Biochemist: The target is an AMP-binding enzyme from Nocardia, possibly just one domain of it, with this sequence: DFQVKFRGQRIELGEIEAALLALPMVSQAVALVTGSALGDQLVAYAVPTPGNEIDPEWLRATLAETLPAYMVPAIVVALDAFPL

The starting design is an 82-residue minibinder: SERERRLRRARESLELAERLERRLEEGDPELEEEPVRRLAEAMGVAGDPEEEREVRETVRRALFRLVRRQIREAREEIRRLQ

This is the structural model for those sequences.
């Protein structure tokens, strides 16, 4: 899987993606680190399984229960589909 | 048969993912537009060309990771079913 440096920590993005994919309402997930004027941010996209909806706030809260705080994305974006 | 149907679906998935990989390599804004728009809005940088360009570059890398994962998974499924 892929490790990145984020605020002095090495983060395995695949671990975040696996945590999201373990949830029954998530069919696809990808995590990334992107820069902004205020510094780097940890972000994840999630796509729901058919017939389900995703609440980004609920996903973040759920990840916070299972991941260390520094691995919880600051932003979760729910997409109807990736370009597949 | 069920095996034949699954194999056909896995091969179709591989073909699709490989086409998407080529489109990403060539630069196809239609693949990137929605994810970039959504992230730029969530970050509060929508409408800022410099920030949106950085978001787009990062999204492109994420899309490559996703597509390549899909290729690997489809190839593995084909291997299992042959």
């Amino acid at each position: 899987d892929f490790q990145v440096k984020f605020r002095g920590q090495r983060i395995e993005l695949g671990e975040i993606e696996a945590a999201l994919l373990a949830l029954p309402m998530v069919s696809q997930a990808v995590a990334l680190v992107t820069g902004s004027a205020l510094g780097d941010q940890l972000v994840a996209y999630a796509v729901p399984t058919p017939g389900n909806e995703i609440d980004p706030e609920w996903l973040r809260a759920t990840l916070a229960e299972t991941l260390p705080a520094y691995m919880v994305p600051a932003i979760v974006v729910a997409l109807d589909a990736f370009p597949l | 048969s069920e095996r034949e149907r699954r194999l056909r679906r896995a091969r179709e998935s591989l073909e699709l993912a490989e086409r998407l990989e080529r489109r990403l390599e060539e630069g196809d804004p239609e693949l990137e537009e929605e994810p970039v728009r959504r992230l730029a809005e969530a970050m509060g940088v929508a409408g800022d060309p410099e920030e949106e360009r950085e978001v787009r570059e990062t999204v492109r890398r994420a899309l490559f990771r996703l597509v390549r994962r899909q290729i690997r998974e489809a190839r593995e499924e084909i291997r299992r079913l042959q």

How does it sit?

Structural biologist: Mostly with its second and third helices across the target's strands. Binder P35, L39 and V59 gather around target Y45, while binder L20, L31, L63 and L66 meet the target's F82–L84 loop. Binder R65 and R69 form salt bridges with target E17. All structures and effects here are computed, not measured, and each effect comes from comparing how a structure prediction model rates the interfaces.

Biochemist: Each trial mutates the current lead, initially the starting design. What do E51->W and R69->L do?

Structural biologist: Predicted affinity falls sharply. Binder E51 had a hydrogen bond to the backbone of target A37, and R69 bonded to target E17 and the A29 backbone. Leucine cannot replace those polar links, and tryptophan is no mimic of glutamate. The model cannot place the mutant reliably, and either mutation could be responsible.

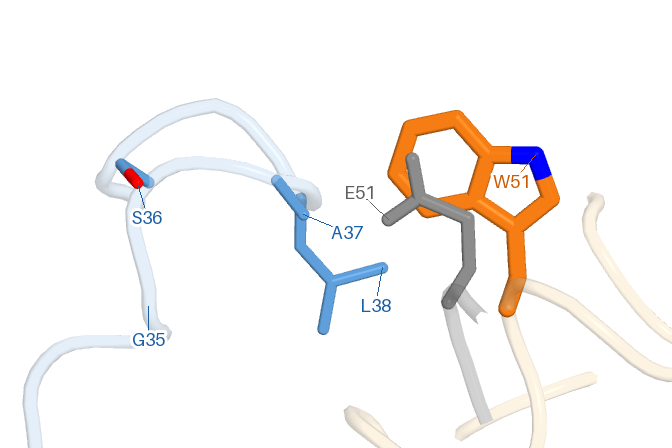
E51->W near target G35, S36 and A37, with the old side chain gray, the new one orange and target residues blue. Here and below, any dashes link polar atoms that lie close in one sampled model; the text follows the consensus of the predictions, so the two can differ.

Biochemist: And A42->I with R61->E?

Structural biologist: That design scores above the start and becomes the current lead. In helix 2, alanine only grazed target I75 and V77, whereas isoleucine rests against I75, as binder L39 now does too. Better filling of this hydrophobic patch is a plausible cause. Position 61 has no lasting contact either way, though its charge reversal could contribute.

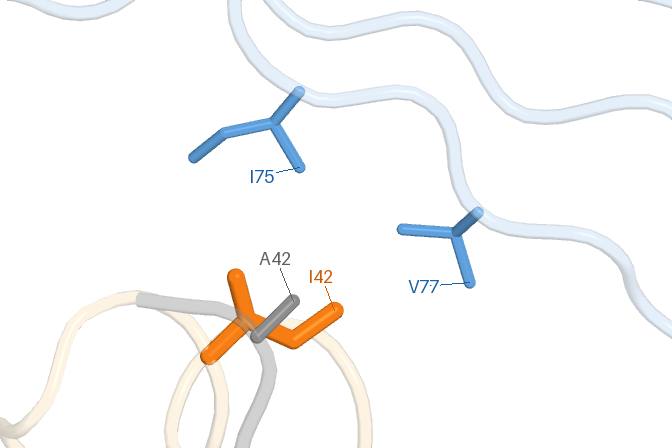
A42->I beside target I75 and V77.

Biochemist: What about E57->R, T58->D and L66->F, all in helix 3?

Structural biologist: Together they are predicted to be neutral, so none is kept. Aspartate preserves threonine's hydrogen bond to target T34, and position 57 stays off the interface. Phenylalanine at 66 trades target F82 for V30 and L84, apparently exchanging one hydrophobic contact for others.

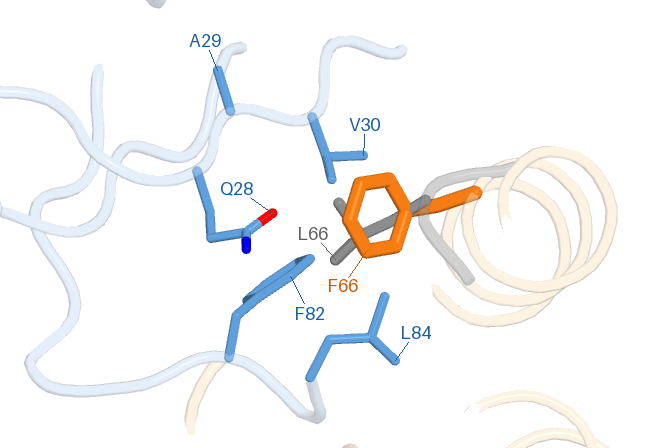
L66->F among target V30, F82 and L84.

Biochemist: How do L16->V, P35->K and R38->W fare?

Structural biologist: The design is much less likely to bind, by the model. Binder P35 lay against target Y45 and L79, with a backbone hydrogen bond to Y45, while R38 touched target V77 and bonded to the A78 backbone. Their replacements move to the target's F82–L84 loop, and in the shifted pose binder L39 loses its hydrophobic partners. Position 16 stays out of contact, so I suspect the helix 2 mutations.

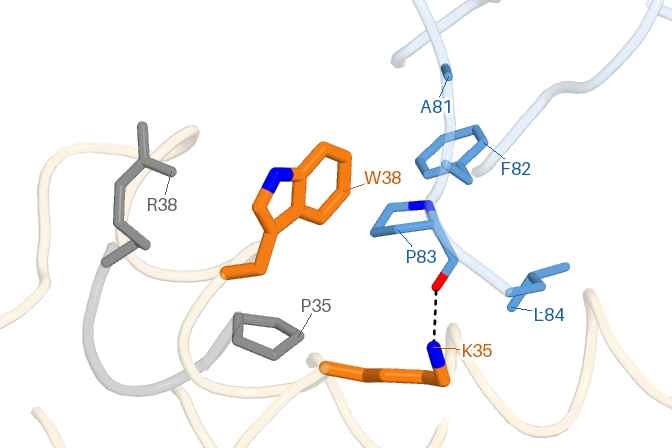
P35->K and R38->W near target F82, P83 and L84, with the old binder laid onto the new pose.

Biochemist: Suppose we take I42->R and T58->Y.

Structural biologist: Predicted affinity holds about level, and the current lead stays. Arginine's long stem still reaches target I75, and the residue adds a hydrogen bond to the V76 backbone. Tyrosine lies against target T34 and G35 but gives up the bond to T34. Gain and loss may cancel.

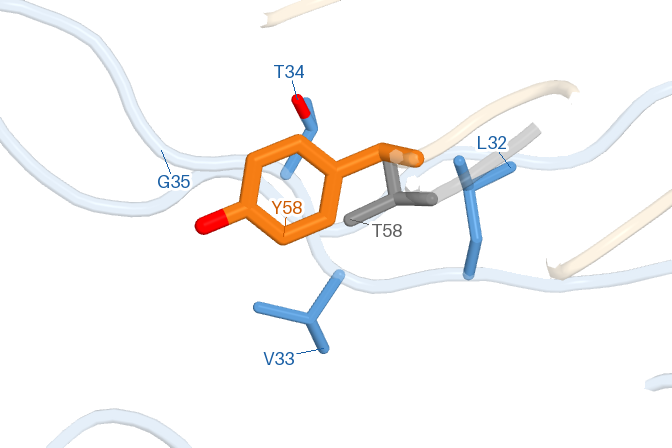
T58->Y alongside target T34 and G35.

Biochemist: What happens with L20->Q, I42->L and Q70->S?

Structural biologist: They score level with the current lead and are not adopted. Leucine at 42 touches target I75 just as isoleucine did. Glutamine at 20 keeps target L84 but loses P83, and serine drops the faint contacts of binder Q70. These positions seem to allow some variety.

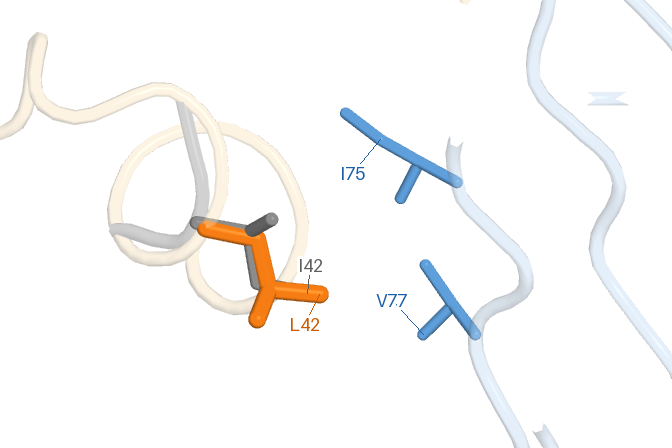
I42->L next to target I75 and V77.

Biochemist: And V36->N with R38->Y?

Structural biologist: The pair is predicted to be strongly deleterious. Tyrosine retains the contact with target V77 but not arginine's hydrogen bond to the A78 backbone, and asparagine loses valine's light touch on target Y45. Binder L39 also leaves target I75, and binder T58 loses its bond to T34. Arginine may suit this spot because it offers both a greasy stem and a hydrogen-bonding tip.

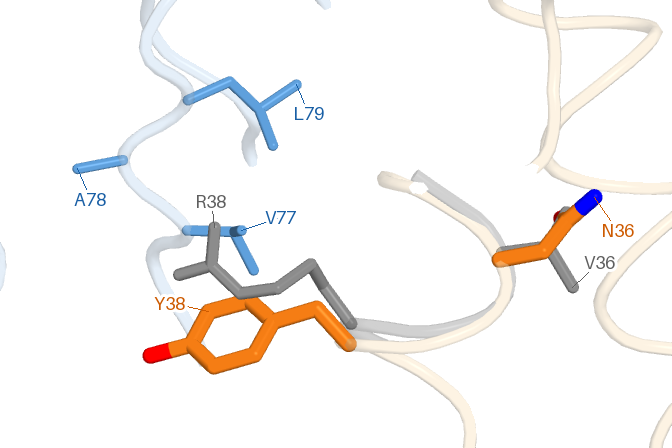
R38->Y and V36->N near target V77, A78 and L79.

Biochemist: What do L39->E, M43->Q and L63->V give?

Structural biologist: A steep fall in predicted affinity, with no dependable placement of the binder. L39 sat among target V43, Y45 and I75, binder M43 against T34, and binder L63 against F82. Putting a charge into the hydrophobic patch at 39 is probably costly, but the polar glutamine and shorter valine may share the blame.

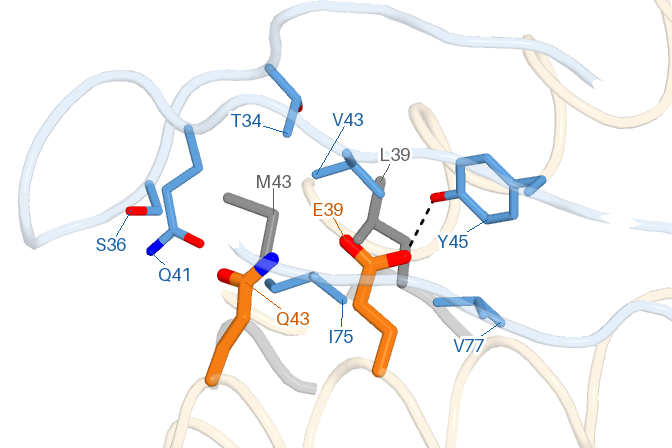
L39->E and M43->Q facing target T34, V43, Y45 and I75.

Biochemist: How about L31->A and T58->D?

Structural biologist: Predicted affinity rises, and both mutations enter the current lead. Alanine at binder position 31 only brushes target P83, which leucine pressed against, while aspartate keeps the contact and hydrogen bond with target T34. The contacts don't explain the gain. T58->D was also in a neutral combination earlier, so I can't credit it alone.

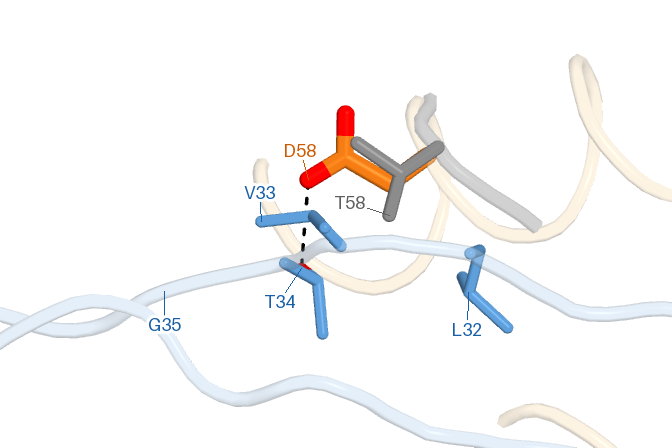
T58->D beside target L32, V33 and T34.

Biochemist: Where do L39->F and R69->E leave us?

Structural biologist: Below the current lead in predicted affinity. Phenylalanine keeps target V43 and I75 and reaches T34 and G35, but leaves Y45, as does binder V59. Glutamate at 69 loses the links to target E17 and A29, and has the same charge as E17. Both a poorly fitting ring and repulsion are plausible.

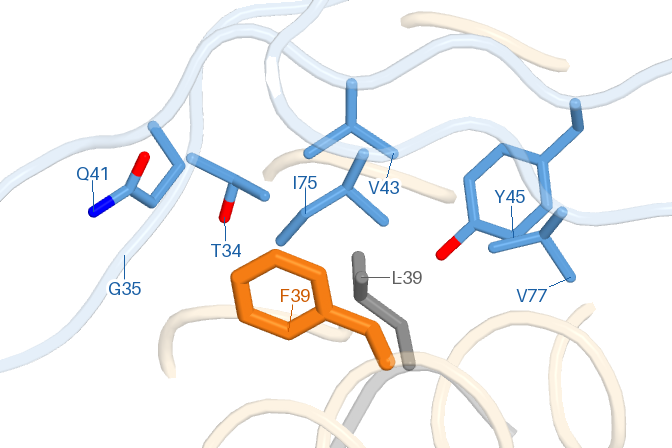
L39->F among target T34, G35, V43, Y45 and I75.

Biochemist: What is the effect of A31->W and D58->N on the binder?

Structural biologist: The model makes this design less likely to bind. Tryptophan restores a real contact with target P83, and asparagine still hydrogen-bonds to target T34, so the contacts offer no clear reason. Bulk at 31 or the lost charge at 58 might matter.

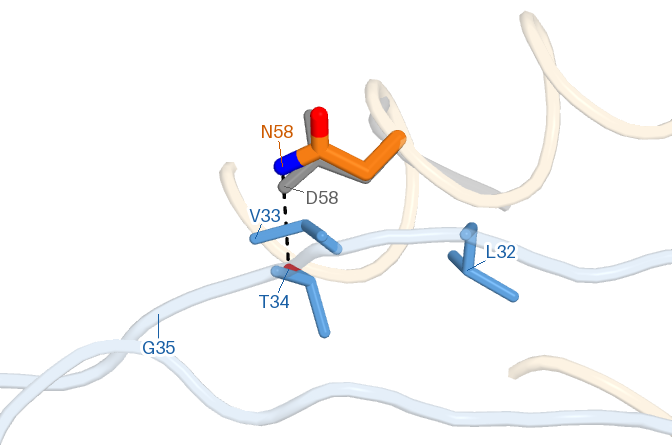
D58->N by target T34 and G35.

Biochemist: And R38->I, I42->F and D58->E?

Structural biologist: That combination scores far below the current lead. Isoleucine keeps target V77 without bonding to the A78 backbone, and the longer glutamate touches target T34 without bonding to it. Phenylalanine spans target I75 and V77, but the extra hydrophobic contact seems not to make up for the lost hydrogen bonds.

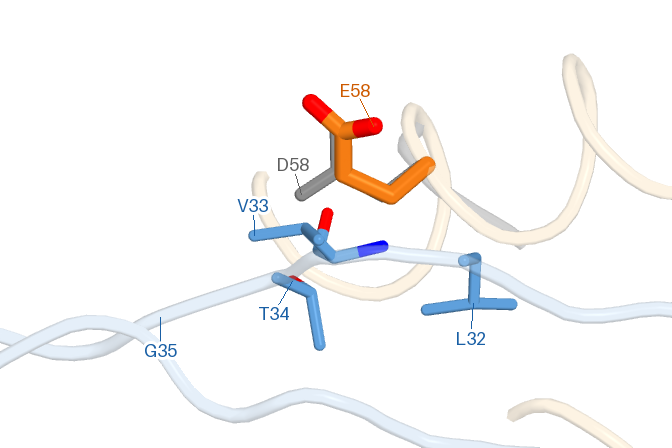
D58->E near target L32, T34 and G35.

Biochemist: What comes of P35->E with L39->N?

Structural biologist: Predicted affinity drops heavily, and the model finds no pose it trusts. Both original residues lay against target Y45, with proline also covering L79 and leucine covering V43 and I75. Charged and polar replacements presumably match that nonpolar surface badly.

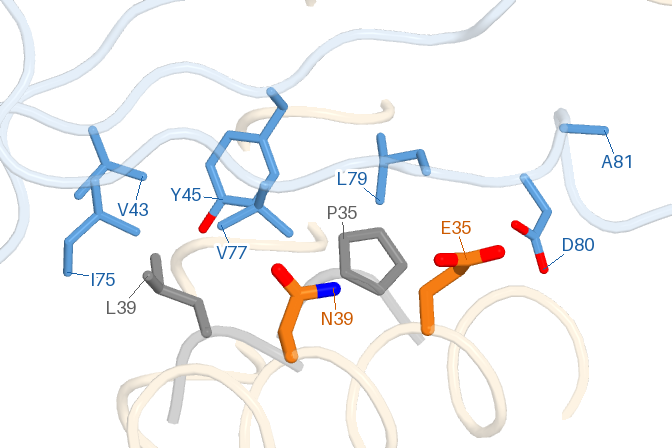
L39->N and P35->E opposite target V43, Y45, I75 and L79.

Biochemist: Take V59->Y and R65->I.

Structural biologist: They are predicted to be very deleterious. Valine sat against target Y45, but tyrosine goes to L79. Arginine touched target F2 and bonded to the backbone of target A31, whereas isoleucine meets V30 and L32. The pose shifts and binder P35 loses Y45 and L79, perhaps because the new ring is too big for valine's place.

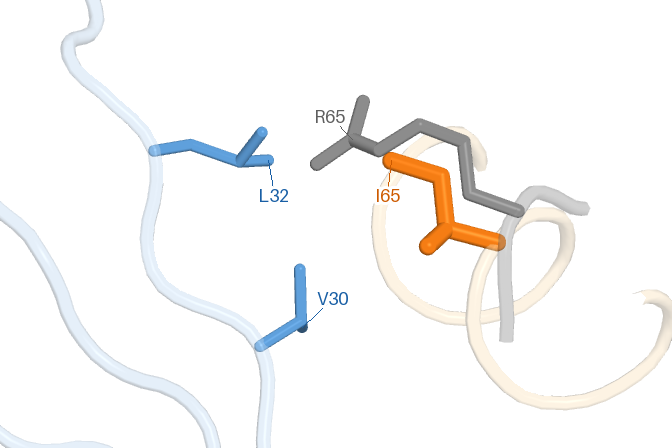
R65->I near target V30 and L32, with the old binder laid onto the new pose.

Biochemist: How does the model treat L39->H and L66->N?

Structural biologist: As far less likely to bind. Histidine gains a hydrogen bond to target Y45 and reaches L32 and T34, but gives up I75, while binder P35 comes away from Y45 and L79. Asparagine at 66 keeps target V30 and loses F82. A new hydrogen bond appears to be poor compensation for disturbed hydrophobic packing.

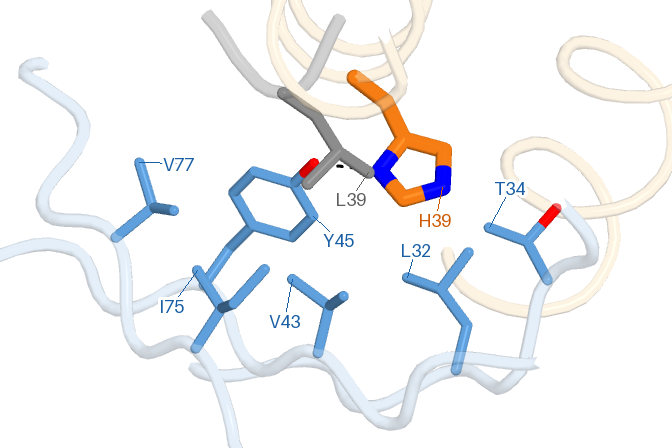
L39->H among target L32, T34, V43 and Y45.

Biochemist: What about R23->W, L39->V and E54->L?

Structural biologist: Predicted affinity falls a long way. Valine remains against target V43 and Y45 but no longer reaches I75. Tryptophan, where arginine only skimmed target P83, settles on P83 and L84 while binder L20 loses P83. Position 54 stays marginal. Leucine's length at 39 may matter, though this trial doesn't isolate it.

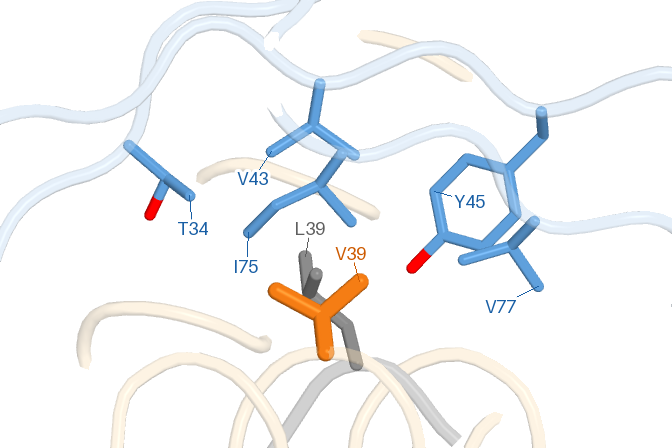
L39->V facing target V43, Y45 and I75.

Biochemist: And L20->F with R65->L?

Structural biologist: The pair is predicted to be roughly neutral and is not kept. Phenylalanine adds target F82 to the P83 contact, and leucine swaps target F2 and A31 for V30. The pose shifts, with binder P35 leaving target Y45 and binder A62 arriving there. New packing may offset the losses, so R65 is not indispensable in every arrangement.

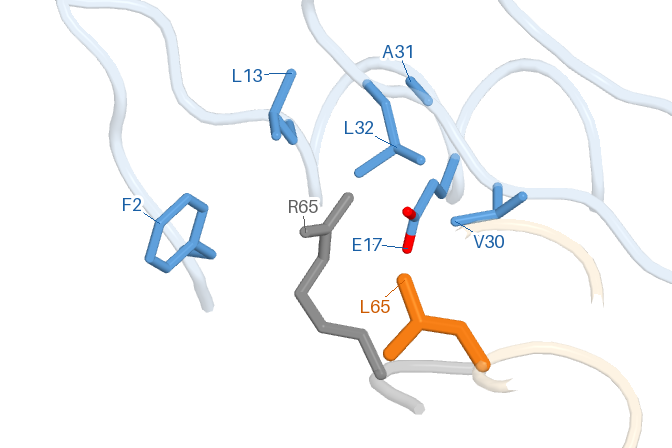
R65->L near target F2, E17, V30 and A31.

Biochemist: What do binder A31->W and R65->M do?

Structural biologist: They score far below the current lead. Methionine keeps target F2, but its side chain cannot supply arginine's hydrogen bond to the backbone of target A31. Tryptophan again leans on target P83. Both designs with that tryptophan fare worse, which makes it suspect, but each has another mutation too.

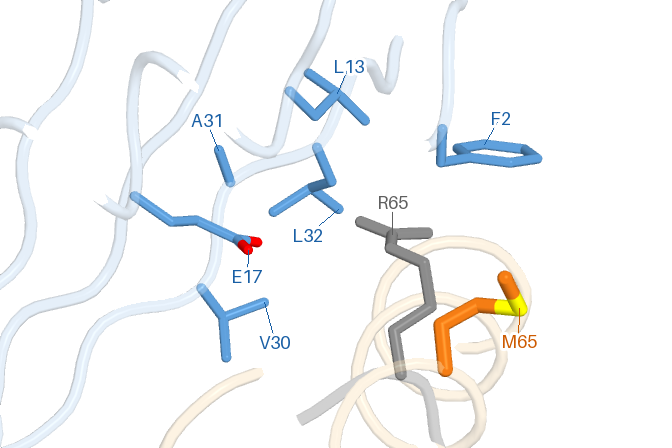
R65->M near target F2, E17 and A31.

Biochemist: How do L20->Y, F64->L and L66->F turn out?

Structural biologist: They are predicted to be beneficial, and all join the current lead. Tyrosine extends the contact at 20 from target P83 to L84, and phenylalanine at 66 adds target Q28 while keeping V30 and F82. Position 64 remains off the interface, and binder R69 loses its bond to the target's A29 backbone. Broader aromatic coverage may explain the gain, though L66->F was earlier part of a neutral set.

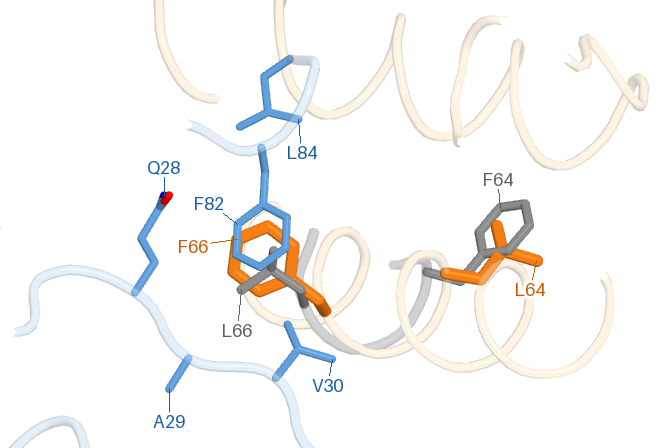
L66->F and F64->L, with target Q28, V30, F82 and L84.

Biochemist: Which design is best overall?

Structural biologist: That one, which scores far above the start and has a confidently predicted interface. It carries L20->Y, L31->A, A42->I, T58->D, R61->E, F64->L and L66->F: SERERRLRRARESLELAERYERRLEEGDPEAEEEPVRRLAEIMGVAGDPEEEREVREDVREALLRFVRRQIREAREEIRRLQ

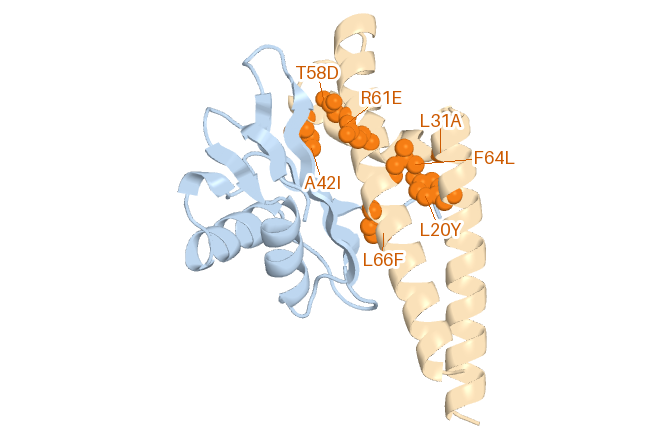
The final complex, with the target pale blue, the binder pale orange and side chains that differ from the start as orange spheres.

Biochemist: So what does this target want from a binder?

Structural biologist: The predictions favor well-fitted hydrophobic side chains over its strands: binder P35, L39 and V59 around target Y45, with L39 also reaching V43 and I75. Position 42 suits a side chain long enough to touch target I75, and binder M43 covers T34. Toward the target's F82–L84 loop, the best design uses aromatics at 20 and 66, leucine at 63 and a small residue at 31.

Around that core, the predictions favor polar links: binder R38 to the backbone of target A78, D58 to target T34, and R65 and R69 to target E17, with R65 also bonding to the backbone of target A31.

They argue against polar, aromatic or shorter residues at 39, against replacing P35, R38 or R69, and against tryptophan at 31. Every design with such a change scores lower, although each carries other mutations, so these are patterns rather than isolated effects.